# Side-chain swaps in a minibinder for the SUMO ligase NSE2

A phenylalanine stood at the end of a target helix, just before a pair of glycines, marking one edge of a largely helical site lined with leucines and scattered aspartates. The target was the E3 SUMO-protein ligase NSE2 from Calyptratae flies, possibly just one domain of it, and the binder was a 63-residue minibinder with two helices. All structures and binding outcomes here were computed, and none was measured.

Target sequence: MNAQLKSDLENARQCLLDTYNLALTFGGPDTQDVESYLNLAADLSVISEQFKRHEASLELAKETRTMKEFVDEYKRQQQNLEKKKCNAKNTSEFKNFRQQLMQMKSLQDEASASGRGASRVECDEFVMESEINVYDPITKQRMANPVKNTLCGHHYEKCYILEAISVNKRLRCPVAGCGNKQFVQQQHLVDDNLFKVRLQKLAEQQESEEEE

Starting binder: MKEREAFIRLREIEDRFRRIVERVLEEIRKKGGERNAKRLLRELREIIREYVEFLKEYIELLQ

Here is the predicted structure of the unmutated complex.
């Protein structure tokens, strides 16, 4: 249950990233305001802090011997922690999210400026051929339902990676050459809807080319 | 009770988000679909606000 809430928070952050990415490319000025996305991310950081305070209060209250003492100690700890203000924008989660948004903005600005000096066709072909790996690193089969590891950015087939971590709790990212030393955990796996659509588009392209 | 209801609501929000992403990408491929894509992007942001409000509600229930 606690791992599920952490996963839900990461999913919500990924939804924000996906929406901002689409807004930069296809949106109007009212959906390109970065502050609205940062405000939502700050709300997610407040929720994350509230969850940490909940867990800390439970940990302290478990030292009691009766249910009534437990509830009383939990409430006391919650009231004490609520006196301290949460600075959502100082969390590592928020700072990482802001960095990702600014990186997206920077890449979009470069794409807009670069068409005069370099071949746009060459850049598009390079990105299509070199950035997207459609094959799951474990099974070597084409991915249909990708999840993204938010720590390293690599993608896996959802059902296979979830089974693999259930069997091996010490599994590191199975992508060859990945420098992420942390174990793969469900809470760091998010659905990647933009990547899924790109996979479907590439599969349709390849089927058309084979029929020729 | 609360856990089952929360799971159902969460899945519904996520499914709606995914479907609207697909609709955005379809509208972009259409001639003249840019206006619909911009409207759908506003809907995506509202779905995320709904997602955030659900998570706020859920953490309050845990307390």
């Amino acid at each position: 249950m606690n791992a599920q809430l952490k996963s839900d928070l990461e999913n919500a952050r990924q939804c924000l990233l996906d929406t901002y990415n689409l807004a930069l490319t296809f949106g109007g000025p009212d959906t390109q305001d970065v502050e609205s996305y940062l405000n939502l991310a700050a709300d997610l950081s407040v929720i994350s802090e509230q969850f940490k305070r909940h867990e800390a209060s439970l940990e302290l209250a478990k030292e009691t011997r009766t249910m009534k003492e437990f509830v009383d100690e939990y409430k006391r700890q919650q009231q004490n922690l609520e006196k301290k203000k949460c600075n959502a924008k100082n969390t590592s989660e928020f700072k990482n999210f802001r960095q990702q948004l600014m990186q997206m903005k920077s890449l979009q600005d470069e794409a807009s400026a670069s068409g005069r000096g370099a071949s746009r066709v060459e850049c598009d072909e390079f990105v299509m051929e070199s950035e997207i790996n459609v094959y799951d690193p474990i099974t070597k089969q084409r991915m249909a339902n990708p999840v993204k590891n938010t720590l390293c950015g690599h993608h896996y087939e959802k059902c296979y990676i979830l089974e693999a971590i259930s069997v091996n709790k010490r599994l590191r990212c199975p992508v060859a050459g990945c420098g992420n030393k942390q174990f793969v955990q469900q809470q760091h796996l998010v659905d990647d809807n933009l990547f899924k659509v790109r996979l479907q588009k590439l599969a349709e392209q390849q089927e058309s080319e084979e029929e020729e | 009770m609360k856990e089952r209801e929360a799971f159902i609501r969460l899945r519904e929000i996520e499914d709606r988000f995914r479907r609207i992403v697909e609709r955005v990408l379809e509208e972009i491929r259409k001639k003249g679909g840019e206006r619909n894509a911009k409207r759908l992007l506003r809907e995506l942001r509202e779905i995320i606000r709904e997602y955030v409000e659900f998570l706020k509600e859920y953490i309050e229930l845990l307390q």

Each mutant was compared with the working design, the best sequence up to that point.

## Phenylalanine in place of Tyr51, glutamate in place of Lys56

This variant was predicted to be a far worse binder than the working design, and could not be placed reliably on the target. Tyr51 had hydrogen-bonded to the backbone of target Asp8, and Lys56 had formed a salt bridge with target Asp43. Phenylalanine lacks the hydroxyl and glutamate reverses the charge, so either swap could have been responsible.

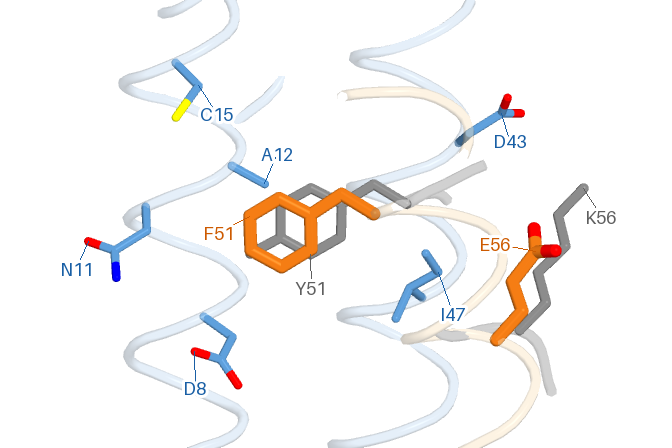
Phenylalanine in place of Tyr51 and glutamate in place of Lys56 near target Asp8 and Asp43, with old side chains gray, new ones orange and target residues blue. Each close-up shows one of several predicted models, with close polar atoms joined by dashes; the text goes by what most predictions agree on, which may be fewer bonds.

## Glutamine in place of Phe17, tryptophan in place of Arg45

Our model suggested that these swaps hindered recognition of the target. Glutamine kept Phe17's contact with target Cys15. Tryptophan lay against target Ser36, Tyr37 and Leu40, but gave up Arg45's hydrogen bonds to Ser36 and the Asp30 backbone. Added bulk may have been a poor trade for those bonds, though the two swaps were not separated.

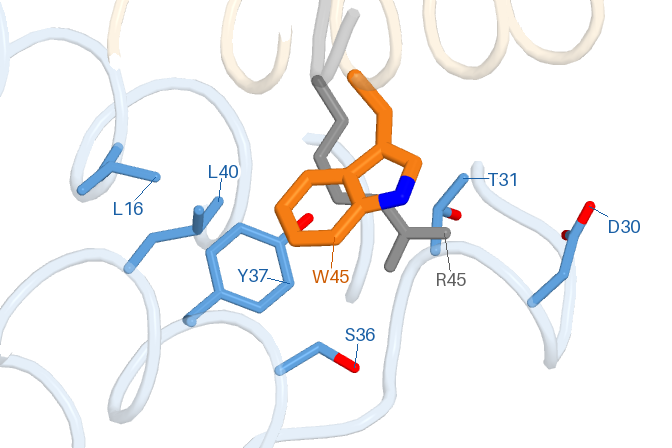
Tryptophan in place of Arg45, with target Asp30, Ser36, Tyr37 and Leu40.

## Isoleucine in place of Phe17

Weaker binding was computed for this swap. Isoleucine still touched target Cys15, but the binder lost contacts with target Met1, Asp8 and Ala23 while gaining one with His54. A compact, branched side chain may have seated the first helix less well than the flat ring.

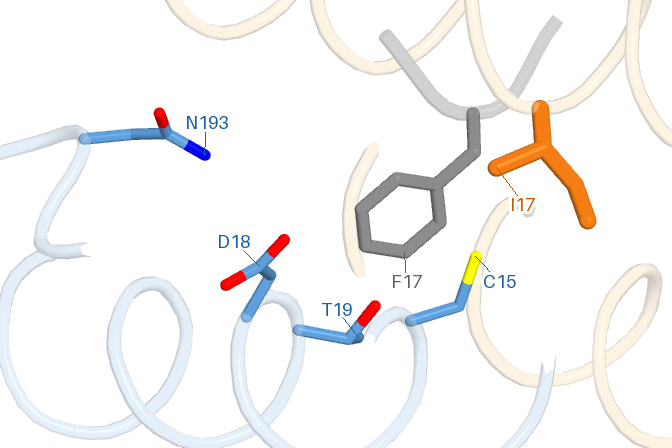
Isoleucine in place of Phe17, with target Cys15, Asp18 and Thr19.

## Alanine in place of Leu25

The alanine variant was a far worse predicted binder, with no dependable bound structure. Leu25, on the first helix, had rested against target Val197. A methyl group probably could not span that gap or give the same support to the binder's fold.

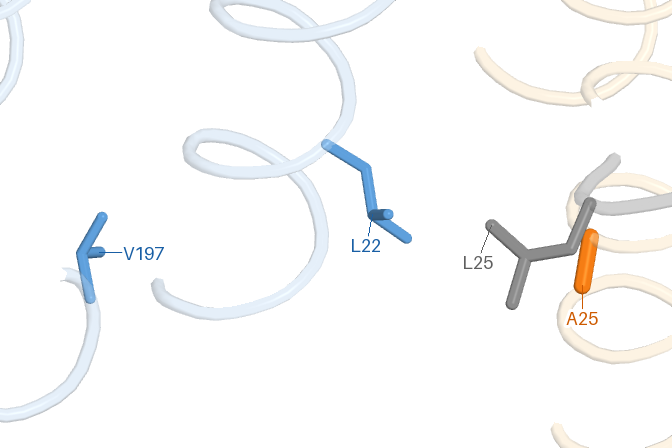
Alanine in place of Leu25, with target Leu22 and Val197.

## Lysine in place of Leu44

The model suggested that lysine severely hindered recognition, and it settled on no clear complex. Leu44, on the second helix, had covered target Thr19. Burying a charge is costly without a partner, and this patch apparently offered none.

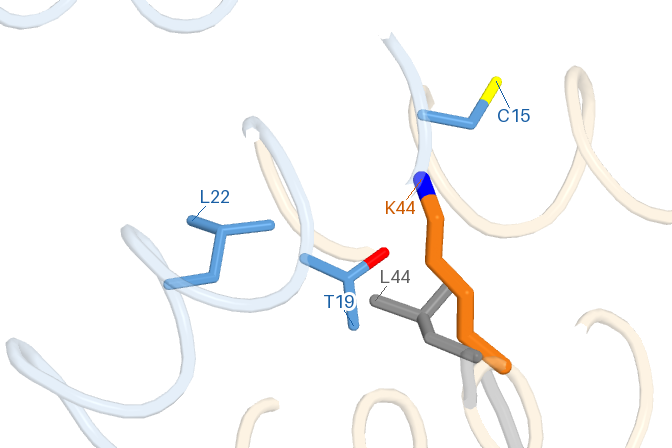
Lysine in place of Leu44, with target Cys15, Thr19 and Leu22.

## Leucine in place of Arg49, aspartate in place of Tyr51

Much weaker binding was computed for this pair, and the binder's position became uncertain. Arg49 had leaned on target Leu40, while Tyr51's ring had covered target Asn11 and Ala12. Aspartate removed the ring and brought negative charge near target Asp8, a plausible liability, but leucine may also have contributed.

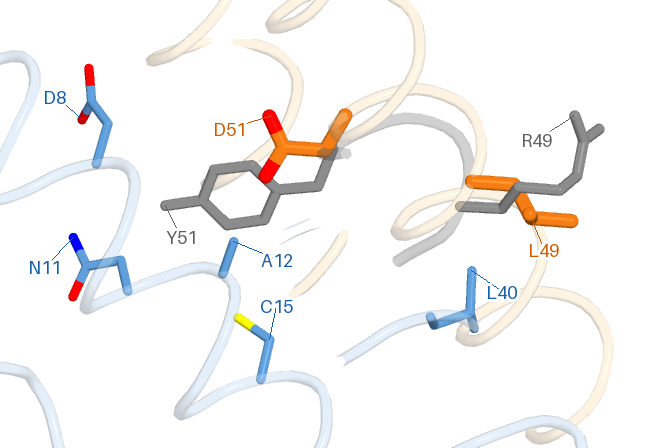
Leucine in place of Arg49 and aspartate in place of Tyr51, with target Asp8, Asn11, Ala12 and Leu40.

## Glutamine in place of Lys56

Glutamine made a worse predicted binder than the working design. It kept lysine's contact with target Ile47 and added a hydrogen bond to target Gln50, but the salt bridge to Asp43 disappeared. A neutral bond seemingly could not replace the charge pair.

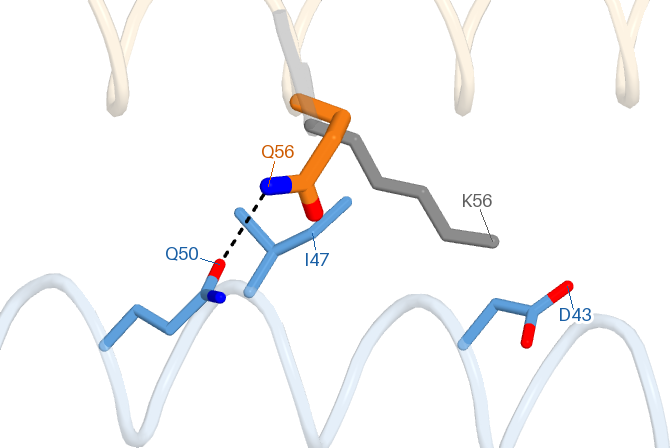
Glutamine in place of Lys56, with target Asp43, Ile47 and Gln50.

## Histidine in place of Arg42

According to the model, histidine hindered recognition. It touched the target loop at Asp30 and Thr31 without Arg42's salt bridge to Asp30, and binder Leu41 lost contact with target Phe26. This mutant alone could not show which loss mattered.

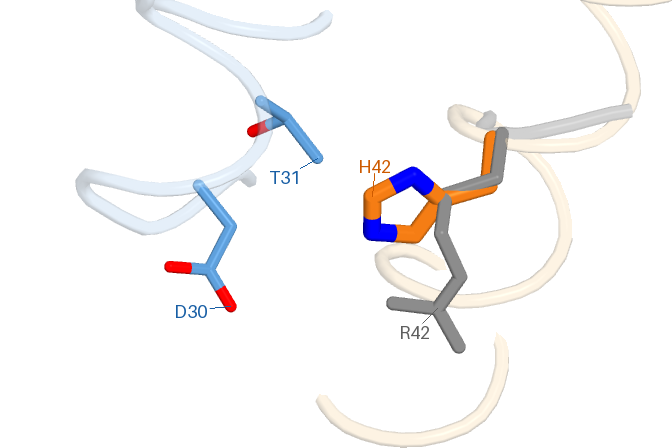
Histidine in place of Arg42, with target Asp30 and Thr31.

## Lysine in place of Arg29, isoleucine in place of Leu62

Tighter binding was computed for these swaps, and the mutant became the working design. Arg29 had no lasting target contact, and lysine only grazed target Glu129. Leu62 had brushed several target residues, whereas isoleucine settled against His54. Binder Arg45 also gained contact with target Thr31. A snugger fit near the binder's end may have helped, but neither swap was tested alone.

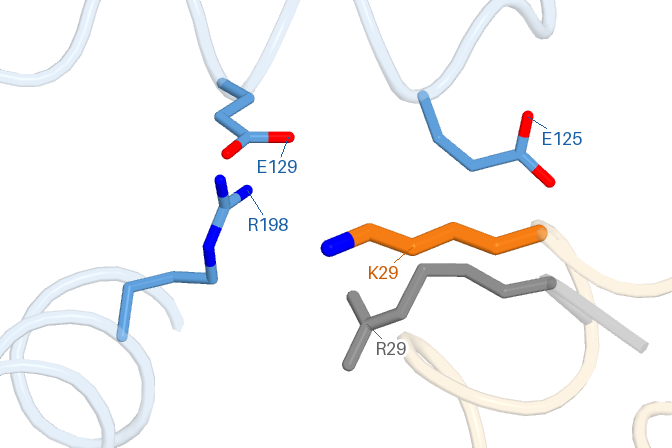
Lysine in place of Arg29, with target Glu125, Glu129 and Arg198.

## Glutamine in place of Leu10, asparagine in place of Gln63

This variant was predicted to bind far worse than the new working design. Glutamine turned Leu10's nonpolar contact with target Asp8 into a hydrogen bond, and asparagine, replacing the loosely engaged terminal Gln63, bonded to target His54. Meanwhile, binder Tyr51 lost its bond to the Asp8 backbone and Arg45 left target Thr31. New hydrogen bonds need not pay off, since polar groups must shed water to form them.

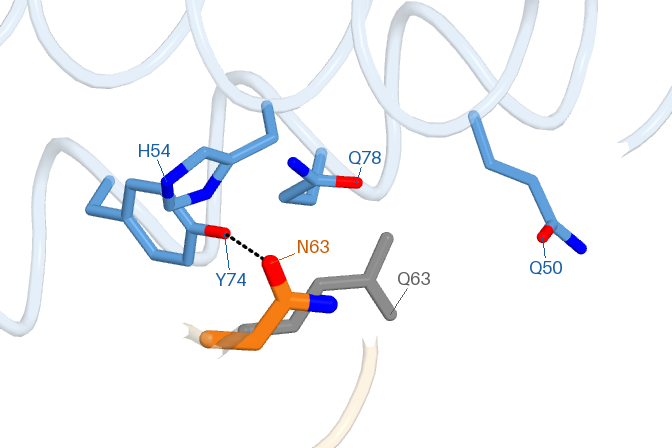
Asparagine in place of Gln63, with target Gln50, His54, Tyr74 and Gln78.

## Glutamate in place of Leu44, histidine in place of Tyr58

Our model suggested that this pair greatly hindered recognition, and it gave no trustworthy complex. Tyr58 had only skimmed target Met1 and Leu5, while Leu44 had lain on target Thr19. Given the lysine result, charge at position 44 was the likelier cause, although histidine could not be cleared.

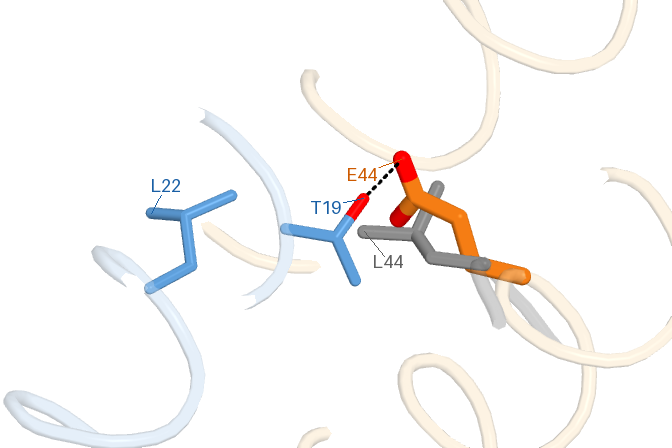
Glutamate in place of Leu44, with target Thr19 and Leu22.

## Phenylalanine in place of Leu41

Weaker binding was computed for phenylalanine. Leu41 had nestled among target Leu22, Ala23 and Phe26. The ring kept the first two contacts but traded Phe26 for Gly27 and Thr31, and binder Arg42 and Arg45 lost their polar links to target Asp30. The larger side chain probably crowded that loop.

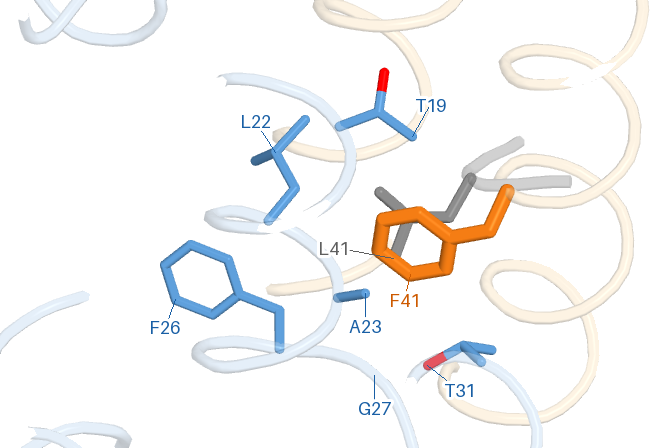
Phenylalanine in place of Leu41, with target Leu22, Ala23, Phe26, Gly27 and Thr31.

## Glutamate in place of Leu41

The glutamate variant was a far worse predicted binder and had no well-defined position on the target. A carboxylate was presumably ill suited to the greasy surface of target Leu22, Ala23 and Phe26, where leucine had fitted.

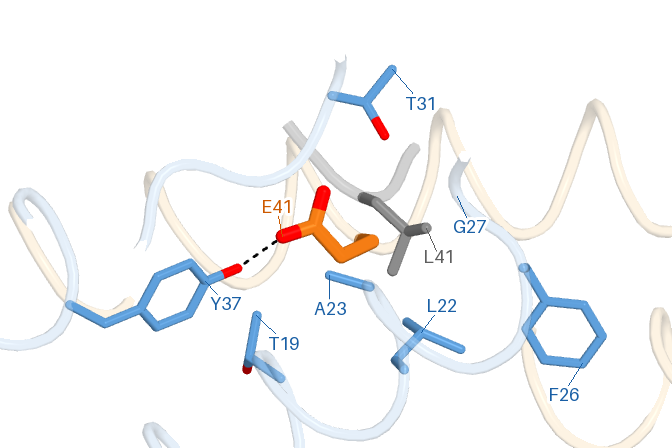
Glutamate in place of Leu41, with target Leu22, Ala23 and Phe26.

## Asparagine in place of Ile48

The model suggested that asparagine enhanced recognition, and this mutant became the working design. Ile48 had touched target Cys15, Leu16 and Thr19. Asparagine retained Leu16 and hydrogen-bonded to Thr19, plausibly satisfying a hydroxyl that isoleucine could only cover. Binder Phe17 and Arg18 also reached target Asp18 and Asn193, respectively, although Arg45 lost its bond to the Asp30 backbone.

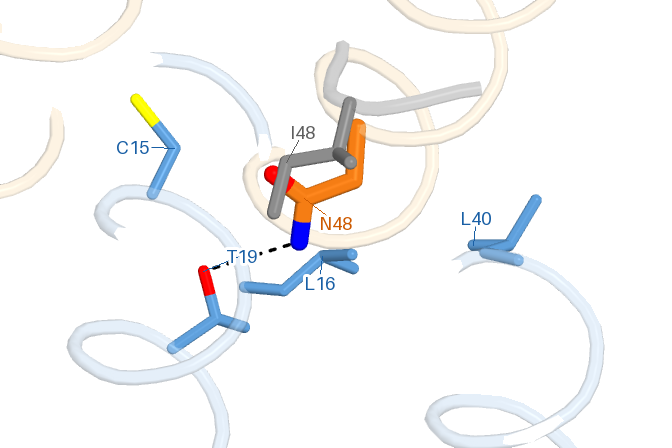
Asparagine in place of Ile48, with target Cys15, Leu16 and Thr19.

## Aspartate in place of Arg42

Essentially unaltered binding was computed for aspartate, and the working design kept arginine. The salt bridge to target Asp30 vanished and aspartate found no stable partner, while binder Glu34 and Lys38 gained contact with target Phe26. The bridge therefore seemed dispensable in this background, and histidine's earlier cost may have come from the lost Phe26 contact.

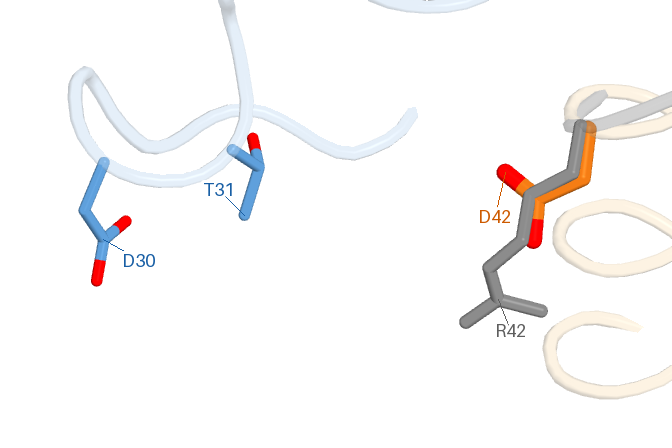
Aspartate in place of Arg42, with target Asp30 and Thr31.

## What the target wants from a binder

The best design carried lysine in place of Arg29, asparagine in place of Ile48 and isoleucine in place of Leu62. It was predicted to bind far better than the start, with a confidently modelled interface in which Lys29 lay against target Lys201 and Ile62 against target Phe51.

Final binder: MKEREAFIRLREIEDRFRRIVERVLEEIKKKGGERNAKRLLRELREINREYVEFLKEYIELIQ

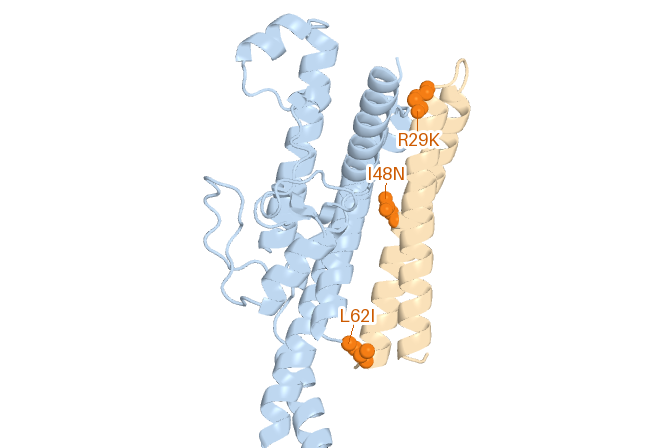
The final complex, with the target pale blue, the binder pale orange and the changed side chains as orange spheres.

The predictions favored a nonpolar core on the binder: Leu25 against target Val197, Leu41 beside target Phe26, Leu44 over target Thr19 and the ring of Phe17 on target Cys15. Polar groups were favored where they met a suitable partner, notably Asn48 with target Thr19 and the positive Lys56 with target Asp43. Arg45 and Tyr51 looked worth keeping, and Lys29 and Ile62 worth adopting, though that evidence came only from paired swaps. Position 42 tolerated aspartate but had fared worse with histidine.

The predictions argued against charge at binder positions 41 and 44, extra bulk at 41, shrinking Leu25 and removing the positive charge at 56.